Shaping a nanobody against an archaeal DUF3850 protein

The target is an archaeal protein containing a DUF3850 domain. Its sequence is: MIIHELKTVNPYFNDIWNRIKNFDVRLNDRDFKVNDYVLLREFDPTTLNKYLFREILCRIYYIFKDSKFLKKNIIIIGIHIIEKVRLK

The binder is a nanobody that starts as: DVQLVESGGGLVQAGGSLGLSCAASGTIPKRNYMGWYRQAPGKQREMVATSYNQGYTQYADSAKGRFTISRDNAKNTVYLQMNSLKPEDTAVYYCNYIALYPYRPPEQYWGQGTQVTVSS

Modelled complex:
Amino acid sequence: MIIHELKTVNPYFNDIWNRIKNFDVRLNDRDFKVNDYVLLREFDPTTLNKYLFREILCRIYYIFKDSKFLKKNIIIIGIHIIEKVRLK
Amino acid sequence: DVQLVESGGGLVQAGGSLGLSCAASGTIPKRNYMGWYRQAPGKQREMVATSYNQGYTQYADSAKGRFTISRDNAKNTVYLQMNSLKPEDTAVYYCNYIALYPYRPPEQYWGQGTQVTVSS
């Protein structure tokens, strides 16, 4: 199992948690592949600068990285939720 | 550190059954995923079944309906019951363990592997 741990800020984390969106846009800073897993960890980069109390395990079902449409090193990953977890 | 010990492999005729087990020991975190992968000669290692903390399970298409993953959390042990075995199930089967920690990356551990051979 290949798992990519990702700090994920709101509102994007909450939108995935609530199944409003099923994709994530970020830097292609590692070797993302279809069927890899992502562990999205809710993060507050401002007031608290720390992890919060929700996580989402997802599987990557689609990868879009086309420099005609995206800035260099930007990737879009399509994700399915496997498991939602509240740590407290 | 987590150490994994697989057992239950062996030789079986096509149509037969085997049960695999994998016991985890050492520093066992409260949250973890346990699963089974296999690797046949000349092929890449592939997922067979995974058990998540909340009882959710996932199977490869080739395993669905024939294989059952289960856990005993008190023993930190995962099992794979394999029924209706076929020669194409012949592989080394590896226990996979994902340790989940708050506020740091997950860590992955592998067992040494157990050989399963299915004769026609």

The site spans several target strands and nearby loops, mixing nonpolar residues such as M1, I3 and L57 with charged ones such as R41, E55 and E83. Numbering runs sequentially along each chain, not by an antibody scheme.

Every structure and outcome here comes from computation, not experiment. Each trial makes replacements in the parent sequence, the best binder so far, and is compared with it.

Trial 1 makes R31->N and Y33->F in CDR1. R31 forms a salt bridge with target E55, while Y33 rests on target I3 and L57 and hydrogen-bonds to E83. What happens to complex formation?

Prediction: It is disfavoured, and no reliable pose emerges. Removing both a charge and a hydroxyl may leave the target's glutamates without partners.

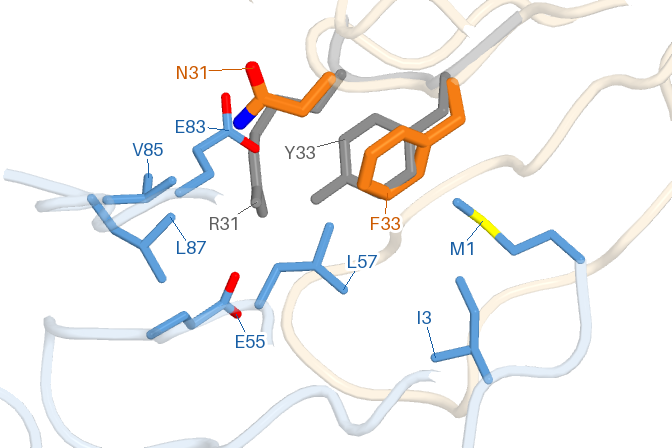
Y33->F and R31->N, with old side chains gray, new ones orange and target residues, including E55, L57 and E83, blue. Here and below, any dashes link polar atoms that lie close in one sampled model; some don't hold up in repeat predictions, and the text doesn't count them.

Trial 2 makes Y52->G and N53->A in CDR2. Y52 lies against target M1, L57 and I82 and hydrogen-bonds to target Y37; N53 grazes target E83. How does the interaction change?

Prediction: It is greatly enhanced, and this becomes the parent sequence. Neither new residue keeps a steady contact, but binder Y33 now reaches target I82, and R31 gains a salt bridge with target E83. The smaller side chains may let CDR1 settle in.

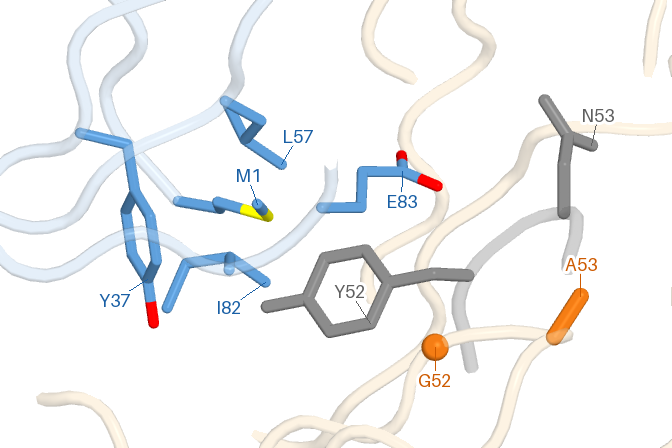
Y52->G and N53->A near target Y37, L57 and I82.

Trial 3 makes P29->S, Y33->F and G52->Y. P29 and G52 have no lasting contacts; Y33 touches target M1, L57 and I82 and hydrogen-bonds to E83. Is the binder worse?

Prediction: No, it binds better, and all three replacements carry forward. S29 stays clear of the target. F33 covers target M1, I3, Y37 and L57, while Y52 covers L57 and I82 and takes over the bond to E83. The rings seem to divide the work well.

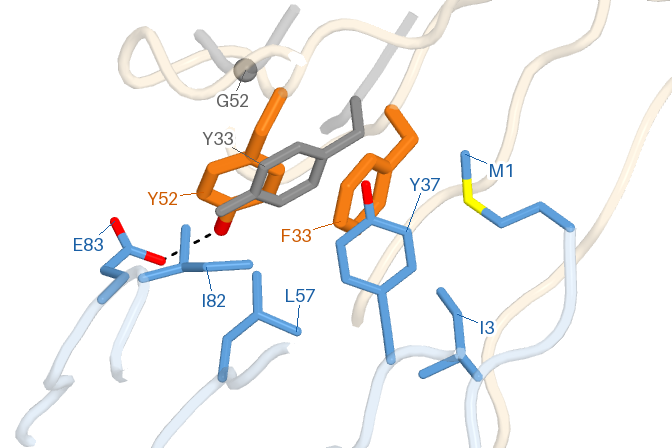
Y33->F and G52->Y near target I3, L57 and E83.

Trial 4 makes N96->Y and P102->A in CDR3. N96 brushes target M1, and P102 sits against target L87. Is this a gain or a loss for binding?

Prediction: Neither, so the parent sequence stays. A102 still meets target L87, and Y96 touches target I2 and hydrogen-bonds to target Y37. Binder F33 loses target M1 and I3, perhaps cancelling the gains.

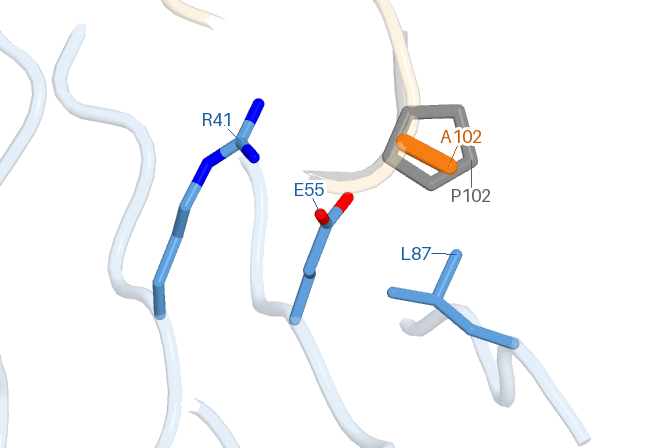
P102->A near target R41, E55 and L87.

Trial 5 makes Y103->G. This CDR3 tyrosine leans on target Y51 and L87 and hydrogen-bonds to the L52 backbone. Is that bad news for binding?

Prediction: Yes, it is bad news. Glycine only skims target R41 and E55, suggesting that a large side chain is needed to reach the target's loops.

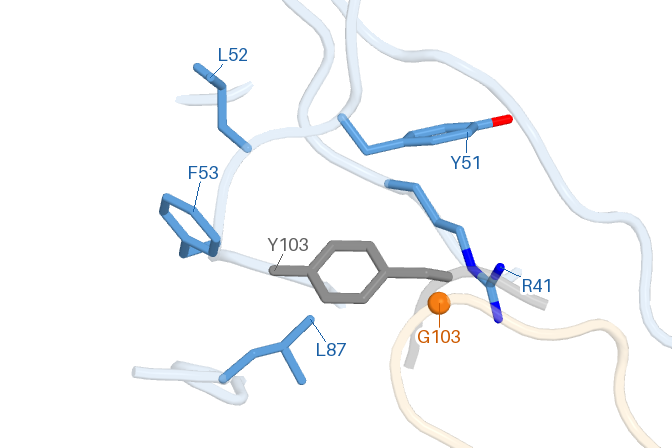
Y103->G near target Y51, L52 and L87.

Trial 6 makes Y52->N, Y101->L and Y103->F. Y52 contacts target L57, I82 and E83; Y101 bonds to target R41 through its backbone; Y103 holds the target's loops. How does the variant fare?

Prediction: It fares worse. L101 keeps the backbone bond, but N52 hardly reaches the target, and F103, though still nestled in the loops, cannot bond to target L52. Either loss could matter.

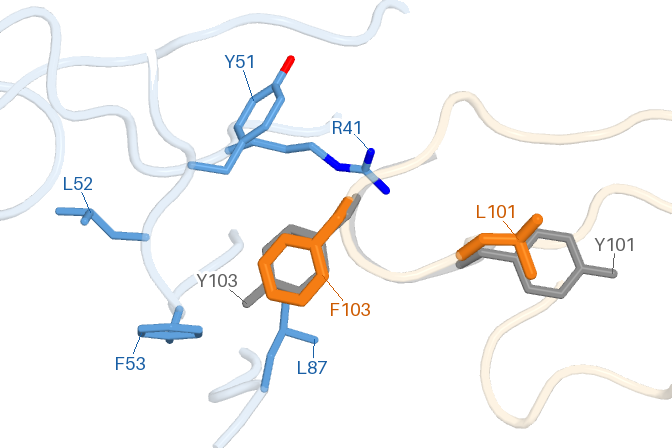
Y103->F and Y101->L near target R41, Y51 and L52.

Trial 7 makes R31->M, F33->P and P102->F. R31 pairs with target E55 and E83, F33 covers the nonpolar patch around target L57, and P102 touches target L87. What follows for complex formation?

Prediction: It is strongly disfavoured, with no dependable pose. Losing the salt bridges and the central ring together is a plausible cause, though the added bulk at 102 could contribute.

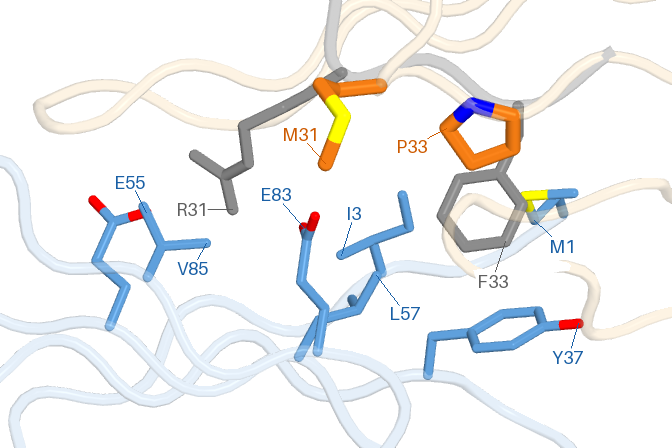
R31->M and F33->P near target E55, L57 and E83.

Trial 8 makes Q54->E, Q58->E and I98->E. Q54 grazes target E83, Q58 hydrogen-bonds to target N35 and Y37, and I98 rests on target M1 and I3. How is the interaction altered?

Prediction: It is sharply diminished, and the pose becomes uncertain. Burying a charge at 98, or placing one beside target E83, would probably be costly.

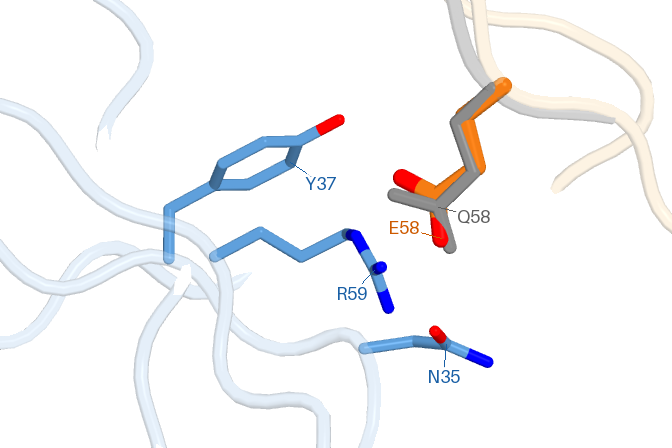
Q58->E near target N35, Y37 and R59.

Trial 9 makes Y52->I, Y56->F and R104->K. Y52 contacts target L57, I82 and E83; Y56 touches target Y37 and I82 and hydrogen-bonds to R59; R104 bonds to target R41 through its backbone. Is this a worse binder?

Prediction: Yes, it binds worse. K104 preserves the backbone bond, but I52 makes only glancing contact and F56 retains only target I82. The missing tyrosine contacts are the likely cost.

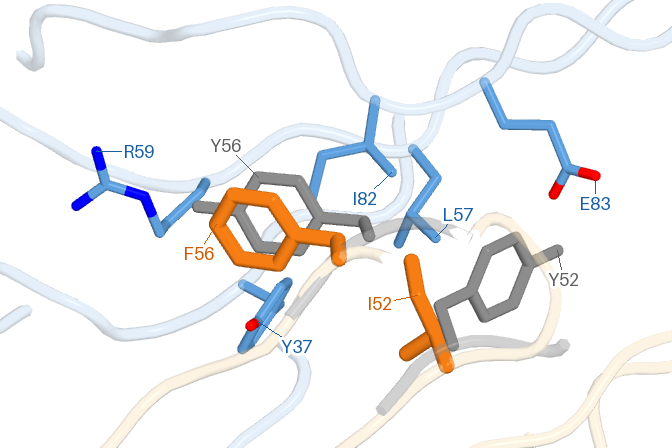
Y56->F and Y52->I near target R59, I82 and E83.

Trial 10 makes F33->Y and P105->A. F33 lies on target M1, I3, Y37 and L57, while P105 just reaches target E5. Does binding gain or lose?

Prediction: It loses heavily, and no trustworthy pose is found. Tyrosines at both 33 and 52 may crowd each other, which would fit trial 2, but losing proline could also loosen CDR3.

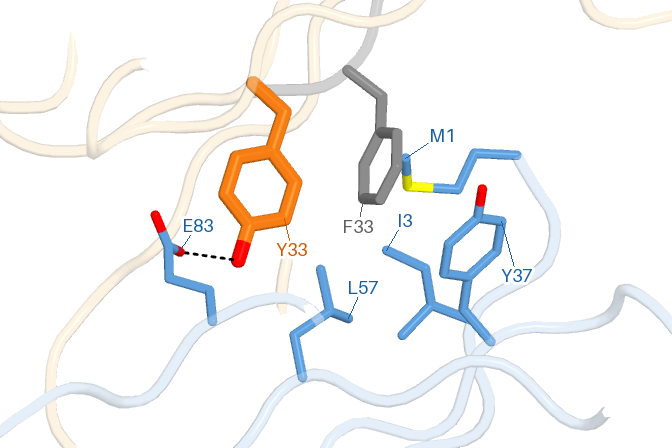
F33->Y near target I3, L57 and E83.

Trial 11 makes I98->V, shortening a CDR3 side chain that touches target M1 and I3. Is this bad news for binding?

Prediction: No, it is good news, and the variant becomes the parent sequence. V98 touches only target M1, and binder Q108 gains a hydrogen bond to that residue's backbone. Less bulk may let the target's first residue sit more comfortably.

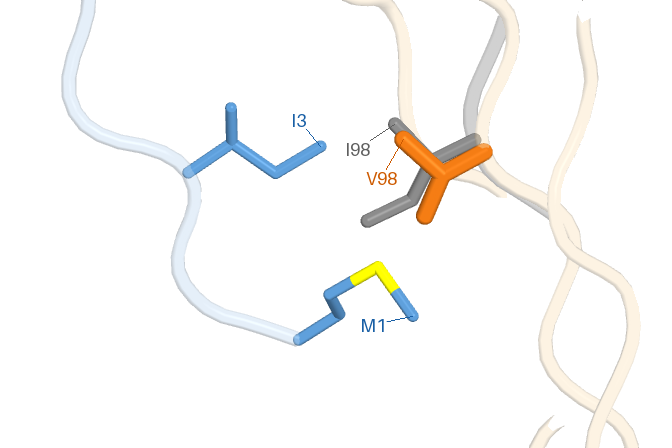
I98->V near target M1 and I3.

Trial 12 makes R104->E at a position whose backbone hydrogen-bonds to target R41. How does this variant compare?

Prediction: It fares far worse, with no convincing pose. A backbone bond alone does not explain this. Since lysine kept the pose, charge may matter, perhaps through repulsion from nearby target E5.

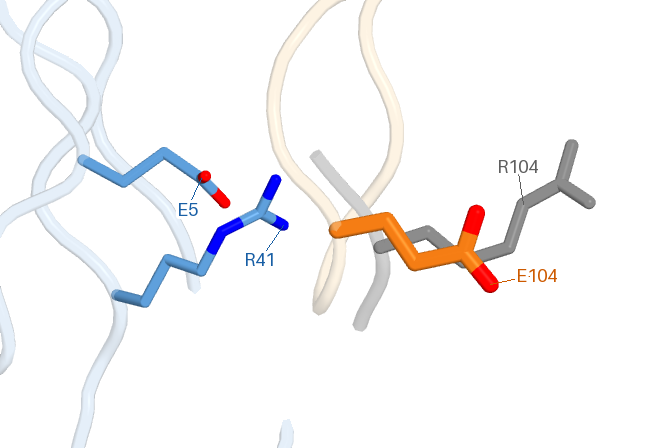
R104->E near target E5 and R41.

Trial 13 makes Y52->F and Q58->E. Y52 rests on target L57 and I82 and hydrogen-bonds to E83; Q58 hydrogen-bonds to target Y37. What is the effect on complex formation?

Prediction: It is disfavoured, even though F52 touches more of the target and E58 adds a salt bridge with target R59. The lost hydroxyl bond, and binder F33 slipping off target I3 and Y37, may outweigh these additions.

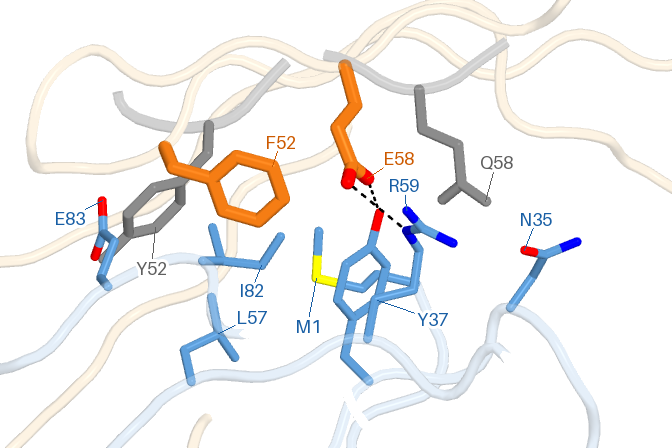
Y52->F and Q58->E near target Y37, R59 and E83.

Trial 14 makes F33->G and Y52->W. Both old rings touch target L57, with F33 extending to target M1, I3 and Y37, and Y52 to I82 and E83. What becomes of the interaction?

Prediction: It is diminished. G33 scarcely meets the target, and W52 takes over the patch F33 covered, giving up target I82 and E83. One large ring apparently cannot do both jobs.

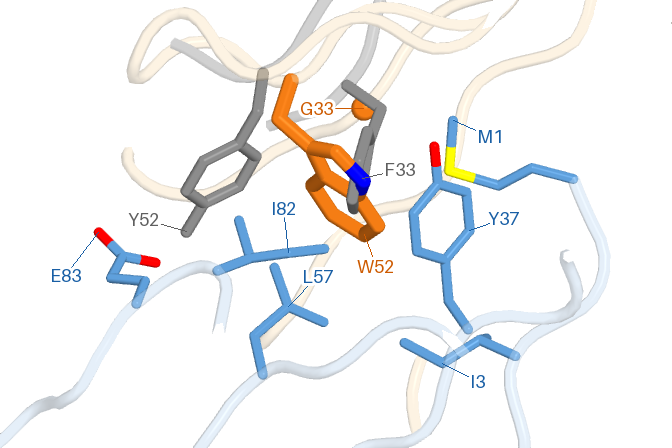
Y52->W and F33->G near target I3, L57 and E83.

Trial 15 makes N96->S and L100->S. N96 brushes target M1, and L100 presses on target L57. Is the binder worse off?

Prediction: Yes, it binds far worse and lacks a reliable pose. Serine at 100 probably covers the target's leucine poorly, although the change at 96 may share the blame.

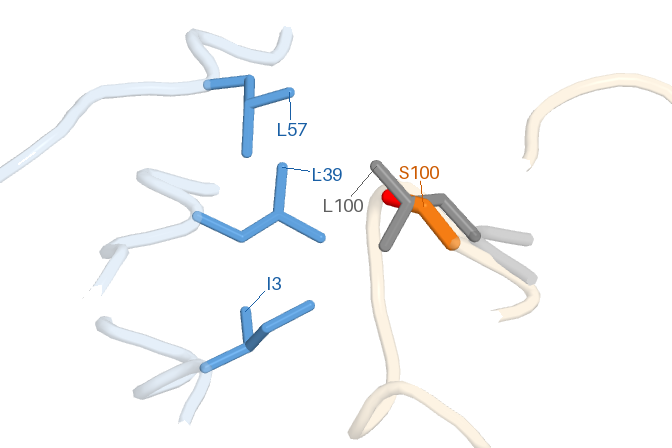
L100->S near target I3, L39 and L57.

Trial 16 makes F33->L, Y56->R and N96->S. F33 covers the nonpolar patch, Y56 touches target Y37 and I82 and hydrogen-bonds to R59, and N96 skims target M1. Is this a gain or a loss?

Prediction: A large loss, leaving the pose unresolved. Arginine at 56 could repel target R59, and leucine lacks the broad face of a ring, but neither effect is isolated.

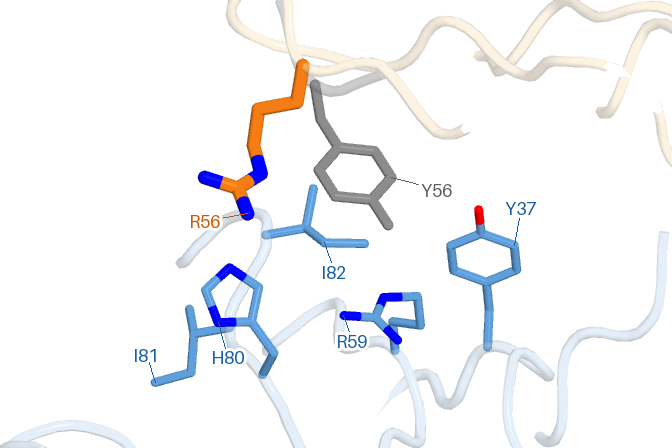
Y56->R near target Y37, R59 and I82.

Trial 17 makes F33->G alone, removing the ring that meets target M1, I3, Y37 and L57. Is that bad news for binding?

Prediction: Yes, very bad news, with no credible pose. The milder loss in trial 14 suggests that W52 partly filled the gap there.

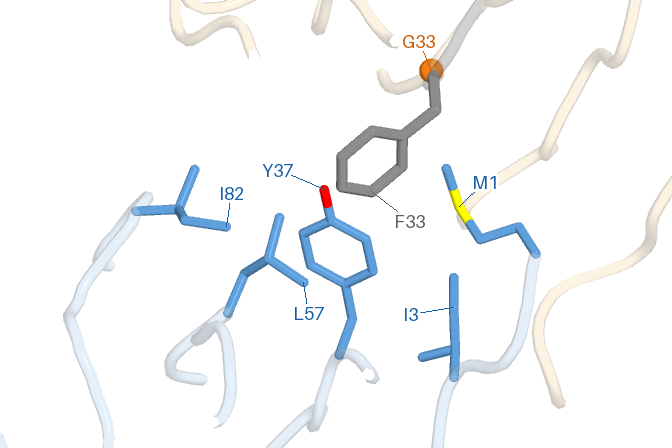
F33->G near target M1, I3 and L57.

Trial 18 makes L100->W, enlarging a side chain that rests on target L57. How does it fare?

Prediction: Far worse, and the binder cannot be placed with confidence. Tryptophan is probably too bulky for the space that leucine occupies.

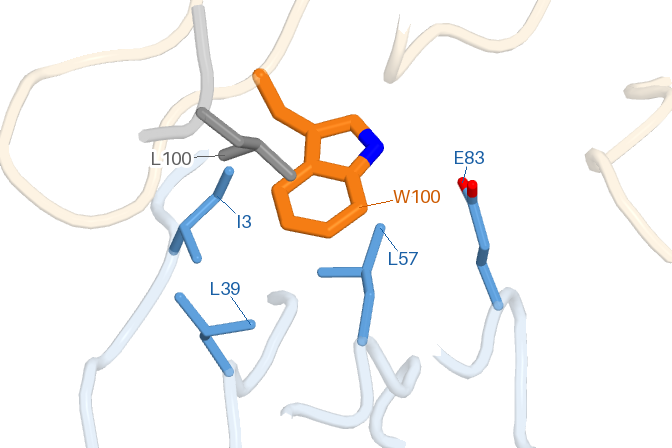
L100->W near target I3, L39 and L57.

The best design overall comes from trial 11. It differs from the start by P29->S, Y33->F, N53->A and I98->V, has a confidently modelled interface, and is predicted to bind far better. Its sequence is: DVQLVESGGGLVQAGGSLGLSCAASGTISKRNFMGWYRQAPGKQREMVATSYAQGYTQYADSAKGRFTISRDNAKNTVYLQMNSLKPEDTAVYYCNYVALYPYRPPEQYWGQGTQVTVSS

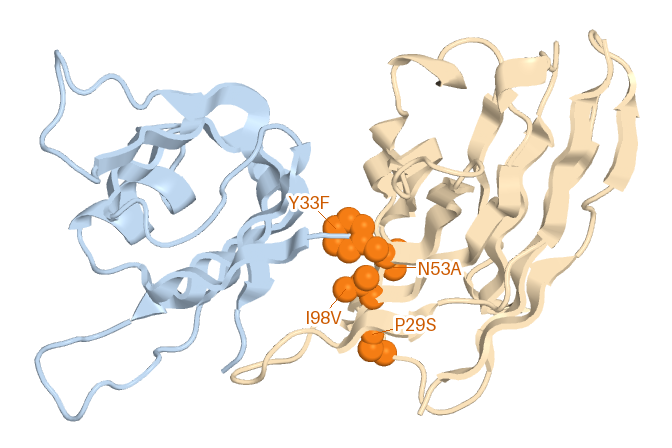
The final complex, with the target pale blue, the binder pale orange and side chains that differ from the start as orange spheres.

The predictions favor a closely fitted nonpolar core over target M1, I3 and L57: phenylalanine at binder position 33, valine at 98 and leucine at 100. Around it, they favor tyrosines that both pack and hydrogen-bond, with Y52 reaching target E83, Y56 reaching target R59 and Y103 reaching the target L52 backbone. Binder R31 pairs with target E55 and E83, while the backbone at 101 and 104 holds target R41.

The clearest things to avoid, each tested alone, are glycine at 33 or 103, tryptophan at 100 and glutamate at 104. Combined replacements also caution against removing the charge at 31 or pairing tyrosines at 33 and 52. On this target, fit appears to matter more to predicted binding than extra contacts do.